Side-chain substitutions in an antibody Fv modelled against a YokU family protein

The target was a YokU family protein from Bacillaceae, possibly a single domain of it.

Target sequence: MQCKWCNSVNAFDSLEPAYWELPDGTRAVEMKDVPSIKCPDCDMVYIEEDMIEKIETHLMLINTKNLGATFTFKEFMDQPTLLKKNYFALNENS

Starting Fv, numbered sequentially along each chain: VH: EVQLVESGGGLVQPGGSLRLSCAASGYTFTSDVMNWVRQAPGKGLEWVGWIVPSSGKATYAADFKRRFTFSLDTSKSTAYLQMNSLRAEDTAVYYCAKMAGFGWSPYFYMDVWGQGTLVTVSS VL: DIQMTQSPSSLSASVGDRVTITCSASQDIGKDLNWYQQKPGKAPKVLIYFADRLQSGVPSRFSGSGSGTDFTLTISSLQPEDFATYYCQQDDKLPLTFGQGTKVEIK

Here is the predicted structure of the unmutated complex.
Amino acid sequence: MQCKWCNSVNAFDSLEPAYWELPDGTRAVEMKDVPSIKCPDCDMVYIEEDMIEKIETHLMLINTKNLGATFTFKEFMDQPTLLKKNYFALNENS
Amino acid sequence: EVQLVESGGGLVQPGGSLRLSCAASGYTFTSDVMNWVRQAPGKGLEWVGWIVPSSGKATYAADFKRRFTFSLDTSKSTAYLQMNSLRAEDTAVYYCAKMAGFGWSPYFYMDVWGQGTLVTVSS
Amino acid sequence: DIQMTQSPSSLSASVGDRVTITCSASQDIGKDLNWYQQKPGKAPKVLIYFADRLQSGVPSRFSGSGSGTDFTLTISSLQPEDFATYYCQQDDKLPLTFGQGTKVEIK
């Protein structure tokens, strides 16, 4: 696929670590195995904007106190949301 | 405390060469992308390029690709900008600026800047 | 290259005013937009990243909004220390590019 940074066609889907500061500013966390794009030609790793927004939205919807400092993307996304599923809240594609 | 300190600026004649240094402290130097940004007197900011410290791989804006070279000395936590074939339009304050994060950040912005070093290219 | 155009190029305002600066990208950049403040003789300092995220230590009177091609920096109540030049910068594609700057001056 095309790298956003250098336009190489050799970029590929990868699972990579990433670091977030929590929304409350109290600590940083390491998320492992985040769906990412890696480019072997410029050595950059990046996360697509849609995935960043998905992760940020989920961070606002879960209790992070029990996740610790390091967890996988799967563990993160498997956390129950603090809000009950509400079909009127299915606005993420707008 | 993260700090970046540029040095090596000065007066040089057209066609000359100059090497700028960016000494880094307060973080793991090999973890974050290092940018070079310049600002001509009274003008806006212009990205010169960046270097990925873990690989030494550099990317330059098109106008600088043939004349400017980035390098690193990881033992001194220092980035270098070698400028060759200097022209009057290269007169500017040159900044180094660290990309945000401690390793793989999902966001790409320059969170710490040096104070800048002035390069004047004049006959 | 992605061109970033700021408006206005300069403005005069009084302490306590609400100030709005706009930035337009020549193509869709999603939310890959940062805002920097620069005071005379100083290096730039980041205020906002990812269009609307406030950098740690930046006062809450600063806010960012927008996505796609049109972005706004708002200062809700201008303070004496906010008289500076403001730059937007895109990080969607290389080369990284800045707007031409907006100078905010005392009235």

All structures and outcomes described here were computed, so every judgement of binding is a prediction and not a measurement.

The first variant carried serine in place of VH Tyr107 and isoleucine in place of VL Asp32, and it was a far poorer predicted binder than the starting design. The tyrosine had hydrogen-bonded to the target's Trp20 and Glu56 and lain against its Ile52 and Glu56, whereas serine hardly reached the surface. Isoleucine rested on target Glu49 but gave up the aspartate's salt bridge to Lys4. The pose shifted, and VH Phe108 left target Tyr46. The starting design remained the current lead.

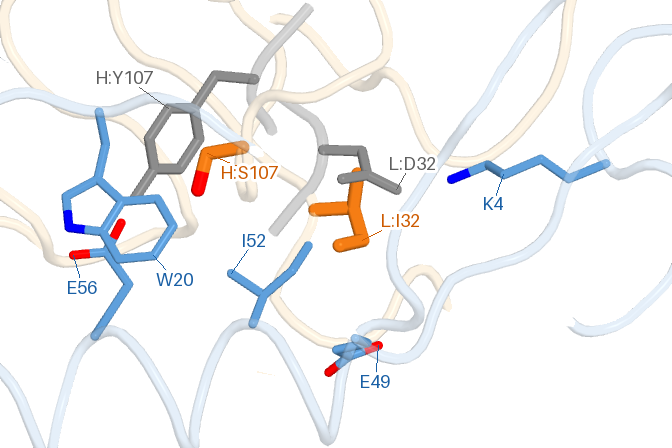
Serine at VH 107 and isoleucine at VL 32 with target Lys4, Trp20, Glu49, Ile52 and Glu56; in the close-ups, old side chains are gray, new ones orange and target residues blue. These views use one predicted model apiece and draw its polar contacts as dashes; the text goes by what most predictions agree on, which may be fewer bonds.

Alanine in place of VH Val52, with isoleucine in place of VH Phe102, left the ranking essentially unchanged. The valine had only grazed target Cys42, Asp43 and Met44, and the phenylalanine Tyr19. Alanine still brushed Cys42, while isoleucine made no lasting contact. There was apparently little to lose, and neither substitution was kept.

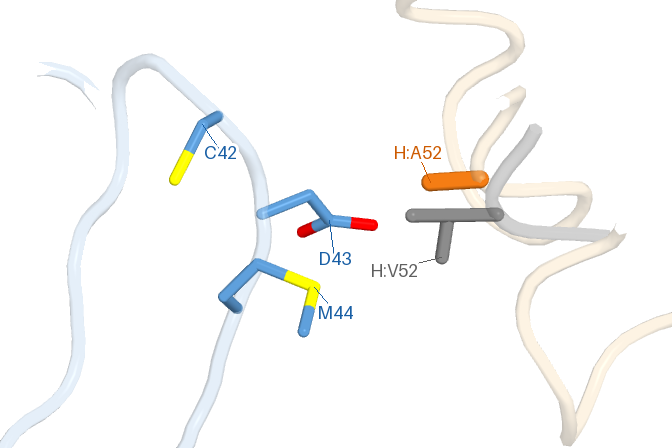
Alanine at VH 52 with target Cys42, Asp43 and Met44.

With methionine in place of VH Tyr107 and valine in place of VL Leu94, the Fv was much less likely to bind, by the model. It could not be placed reliably on the target, so the new contacts were unknown. Methionine lacks the tyrosine's ring and hydrogen-bond donor, and the shorter valine may not have reached target Trp5 as leucine did. The pair was discarded.

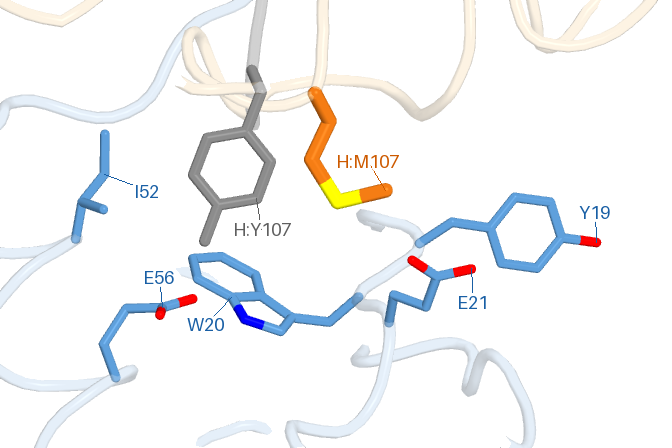
Methionine at VH 107 with target Tyr19, Trp20, Glu21, Ile52 and Glu56.

Phenylalanine in place of VH Lys57 and tyrosine in place of VH Trp104 also ranked far worse and were dropped. The lysine had lain along target Asp41 and Cys42, hydrogen-bonding to the Asp41 backbone, which a phenyl ring cannot do. The tryptophan had covered target Pro17 while its main chain paired with that of Tyr19. No dependable pose emerged to show which change mattered.

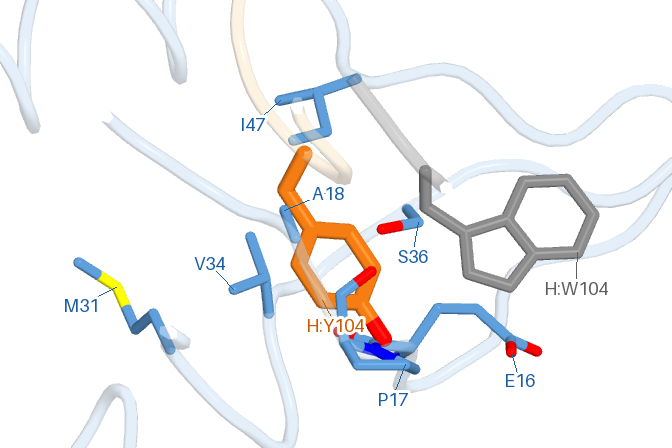
Tyrosine at VH 104, laid onto the earlier pose, with target Glu16, Pro17, Ala18, Met31, Val34, Ser36 and Ile47.

The next variant had tyrosine in place of VH Lys57 and asparagine in place of VL Gly30, and the predicted effect was strongly negative. Its position on the target was again uncertain, and it was set aside. The glycine had only skimmed target Glu49. Both aromatic replacements of VH Lys57 had now fared badly, suggesting that the acidic loop around target Asp41 suited a flexible, positive side chain, although neither was tested alone.

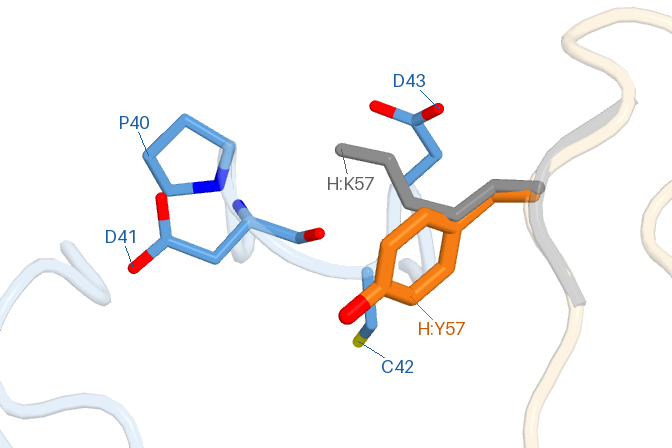
Tyrosine at VH 57, laid onto the earlier pose, with target Pro40, Asp41, Cys42 and Asp43.

Lysine in place of VH Pro106 and glycine in place of VL Asp92 made no appreciable difference to predicted binding. The lysine preserved the proline's packing on target Trp20 and Ile52, plausibly through its aliphatic stem, and added a hydrogen bond to the Tyr19 backbone. VL 92 was peripheral before and after. VH Ser105 gained contacts with target Val45 and Ile47, while VH Tyr107 stopped packing on Glu56. The current lead stood.

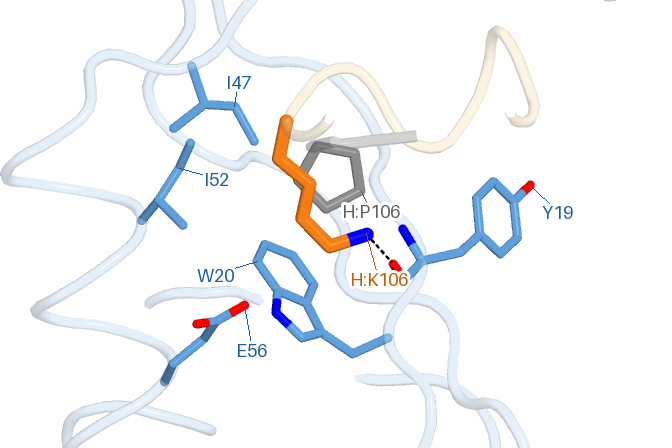
Lysine at VH 106 with target Tyr19, Trp20, Ile47, Ile52 and Glu56.

The modelled interaction weakened with tyrosine in place of VH Phe108 and glutamine in place of VL Arg53. Tyrosine stayed against target Trp5 and Tyr46 and hydrogen-bonded to the backbone of Val45 and Ile47, but it lost the phenylalanine's contact with Met44. Neutral glutamine could not maintain the arginine's salt bridge to target Glu56, and the backbone hydrogen bond from VL Asp91 to target Lys4 disappeared. The new bonds seemingly did not repay these losses, and the variant was not retained.

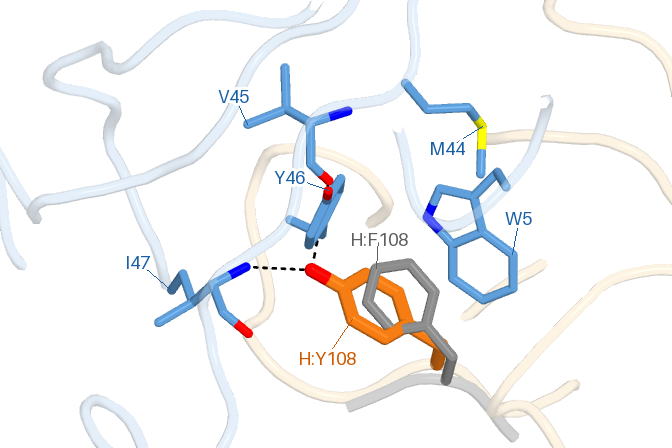
Tyrosine at VH 108 with target Trp5, Met44, Val45, Tyr46 and Ile47.

A variant with glycine in place of VH Ser55 and lysine in place of VL Asp91 ranked about level with the current lead. Hydrogen bonds from these positions to target Asp43 and Lys4 were lost, as were several other contacts. New ones formed between the third VH hypervariable loop and target Trp5, Tyr19 and Glu21, perhaps in compensation. Neither substitution went forward.

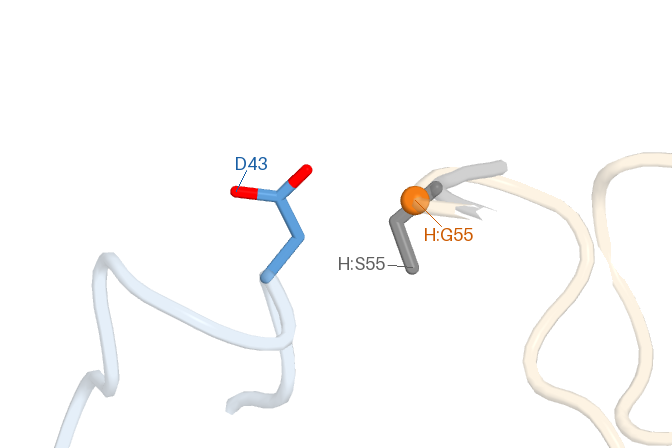
Glycine at VH 55 with target Asp43, the old binder laid onto the new pose.

Isoleucine in place of VH Val52 and histidine in place of VH Tyr107 gave a better predicted binder. The longer isoleucine settled against target Cys42 and Met44, which valine had only grazed. Histidine lost the tyrosine's contacts with target Trp20 and Ile52 but kept its packing and hydrogen bond with Glu56, suggesting that a ring able to bond to this carboxylate was the useful feature. VL Arg53 also gained a salt bridge to target Glu53. This variant became the current lead.

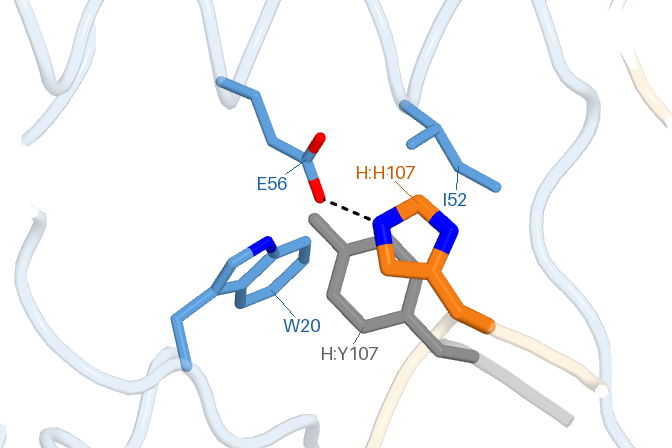
Histidine at VH 107 with target Trp20, Ile52 and Glu56.

With glycine in place of VH Phe102 and isoleucine in place of VH Trp104, the modelled interaction grew stronger. In the current lead the phenylalanine had rested on target Asp43 and Met44, contacts that glycine gave up. Isoleucine preserved the main-chain hydrogen bond to target Tyr19 and packed along Pro17, Ala18 and Tyr19, where tryptophan had by then covered only Tyr19. The compact, branched side chain may have fitted this stretch more closely. Both substitutions were carried forward.

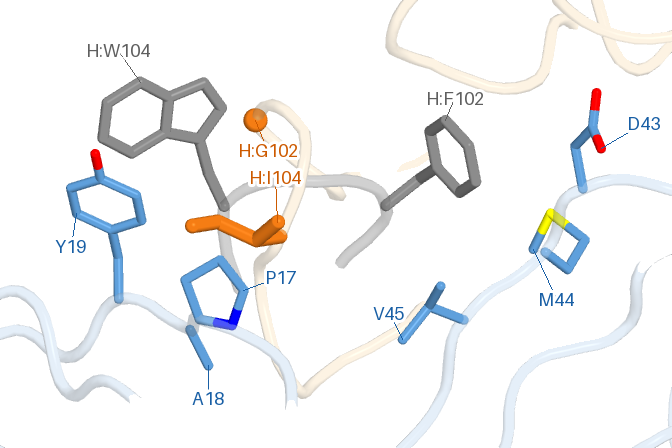
Isoleucine at VH 104 and glycine at VH 102 with target Pro17, Ala18, Tyr19, Asp43, Met44 and Val45.

Phenylalanine in place of VH Met99 and serine in place of VL Asp32 ranked better, and both were kept. Neither residue at VH 99 touched the target consistently, so contacts could not explain any contribution there. The aspartate had formed a salt bridge with target Lys4 but also sat near the like charge of Glu49, whereas serine made only faint contact with either. Relief of that repulsion may have outweighed the lost bridge.

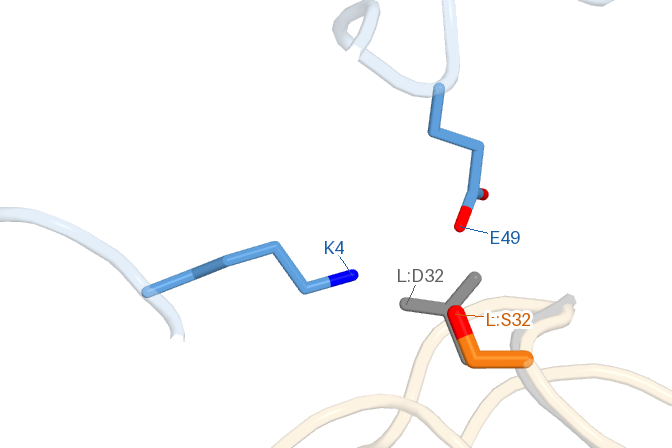
Serine at VL 32 with target Lys4 and Glu49.

The predicted effect of asparagine in place of VH Ile52 and leucine in place of VL Ser32 was positive. Asparagine exchanged packing on target Asp43 and Met44 for a hydrogen bond to the Asp43 backbone, and VH Ser55 came to rest on that aspartate. Leucine lay against target Glu49 without adding charge, while VL Lys31 ceased to pack there. Isoleucine at VL 32 had made a similar contact in the first variant, whose poor ranking may therefore have owed more to serine at VH 107. The new variant took over as the current lead.

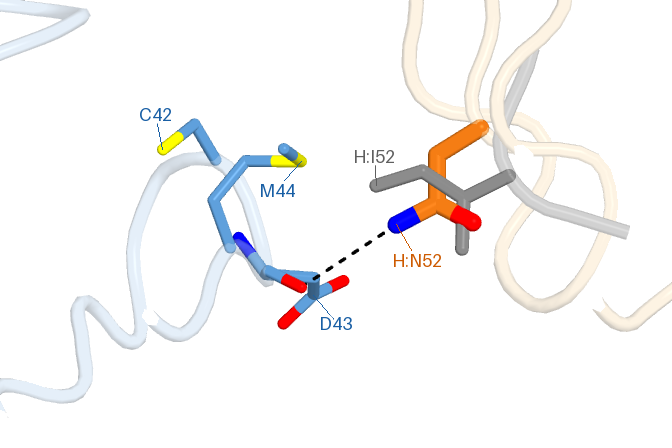
Asparagine at VH 52 with target Cys42, Asp43 and Met44.

Glycine in place of VH Ile104, together with phenylalanine in place of VL Arg53, made the Fv less likely to bind, by the model. Glycine kept the main-chain bond to target Tyr19 but had no side chain to cover Pro17, Ala18 and Tyr19. Phenylalanine leaned on target Glu56 and forfeited the arginine's salt bridges to Glu53 and Glu56. Either loss could have been responsible, and the current lead was retained.

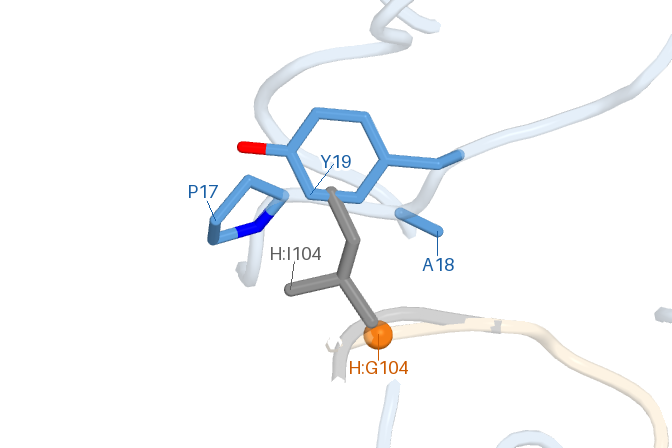
Glycine at VH 104 with target Pro17, Ala18 and Tyr19.

Leucine in place of VH Phe108 and asparagine in place of VL Lys31 produced a much poorer predicted binder, which was not kept. Of the target's Trp5, Met44 and Tyr46, leucine reached only Trp5, probably leaving this hydrophobic patch underfilled. Asparagine retained the backbone bond to target Glu49 but reduced the salt bridge with Glu53 to a hydrogen bond. VL Asp91 also lost its bond to target Lys4.

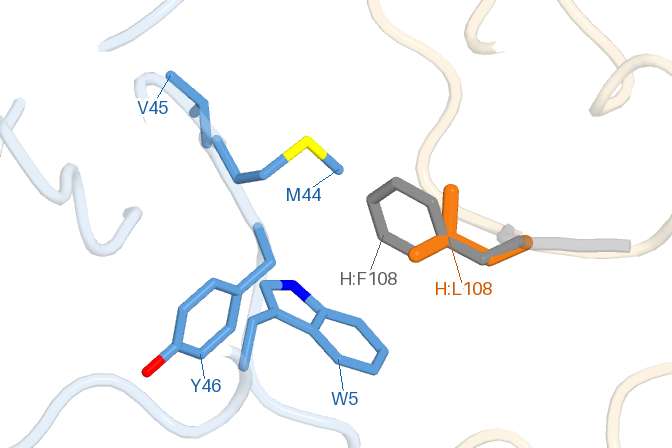
Leucine at VH 108 with target Trp5, Met44, Val45 and Tyr46.

Tryptophan in place of VH Phe108 and alanine in place of VL Gly30 ranked worse and were likewise dropped. Tryptophan reached all three of the phenylalanine's partners, and alanine packed on target Glu49. However, hydrogen bonds from VH Ser55 to target Asp43 and from the VL Lys31 backbone to Glu49 were lost. The added bulk at either site may have nudged neighbouring residues out of position.

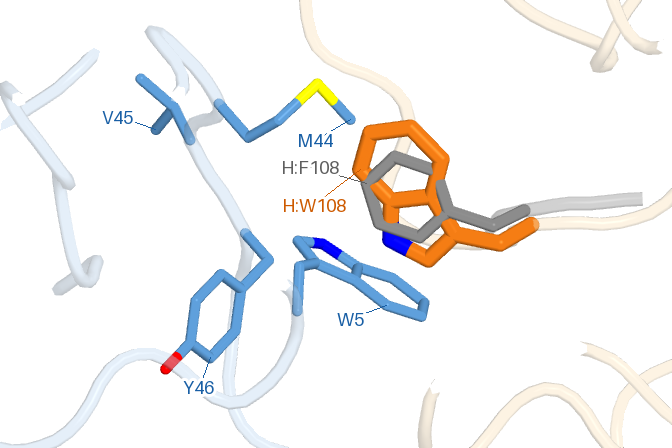
Tryptophan at VH 108 with target Trp5, Met44, Val45 and Tyr46.

With tryptophan in place of VH Pro106 and aspartate in place of VL Leu94, the modelled interaction became far weaker. No trustworthy pose was obtained, and the pair was rejected. The space beside target Trp20 and Ile52 had accepted a slender lysine but may have been too tight for an indole. Aspartate, meanwhile, put a charge where leucine had covered target Trp5.

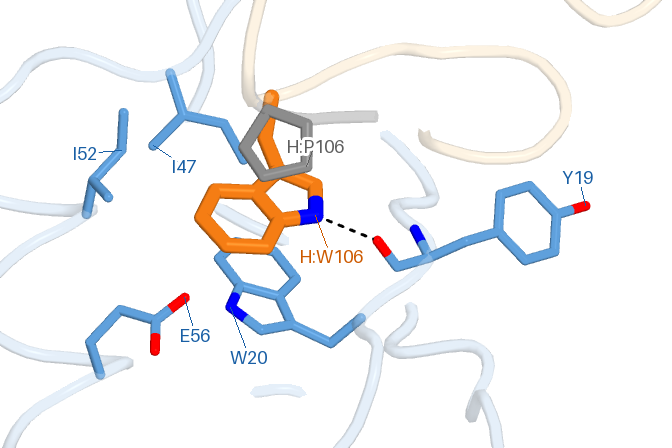
Tryptophan at VH 106 with target Tyr19, Trp20, Ile47, Ile52 and Glu56.

The best design overall was therefore the twelfth variant, which ranked far above the start and had a confidently predicted interface. It differed from the start at VH Asn52, Phe99, Gly102, Ile104 and His107 and at VL Leu32.

Final Fv: VH: EVQLVESGGGLVQPGGSLRLSCAASGYTFTSDVMNWVRQAPGKGLEWVGWINPSSGKATYAADFKRRFTFSLDTSKSTAYLQMNSLRAEDTAVYYCAKFAGGGISPHFYMDVWGQGTLVTVSS VL: DIQMTQSPSSLSASVGDRVTITCSASQDIGKLLNWYQQKPGKAPKVLIYFADRLQSGVPSRFSGSGSGTDFTLTISSLQPEDFATYYCQQDDKLPLTFGQGTKVEIK

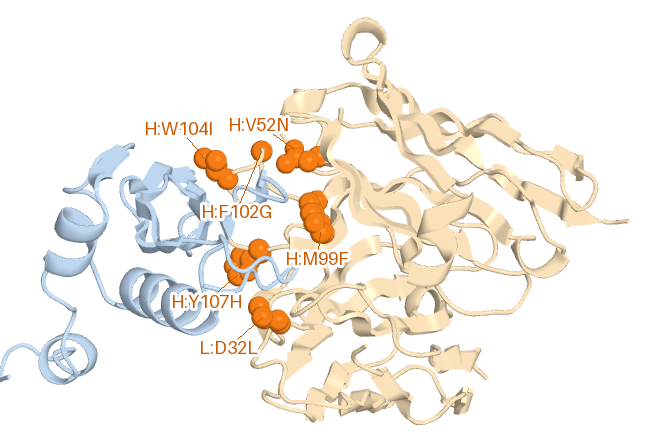
The final complex, with the target pale blue, the binder pale orange and side chains that differ from the start as orange spheres.

Because substitutions came in pairs, preferences at single positions remained inferences. The predictions favored nonpolar cover for the target's Trp5, Met44 and Tyr46, supplied by VH Phe108 with VH Val33, VH Trp50 and VL Leu94. Target Pro17 to Tyr19 suited a branched hydrophobic residue at VH 104 with main-chain pairing, and target Trp20 and Ile52 suited proline or lysine at VH 106. The loop around target Asp43 was best met by the polar VH Asn52, Ser55 and Lys57. For the acidic helix bearing target Glu49, Glu53 and Glu56, the predictions favored positive charges at VL 31 and 53, a hydrogen-bonding ring at VH 107, and uncharged packing from VL Leu32 and Phe50. They argued against an acid beside target Glu49, aromatics at VH 57, loss of either VL positive charge, and the tested replacements for VH Phe108 and VL Leu94.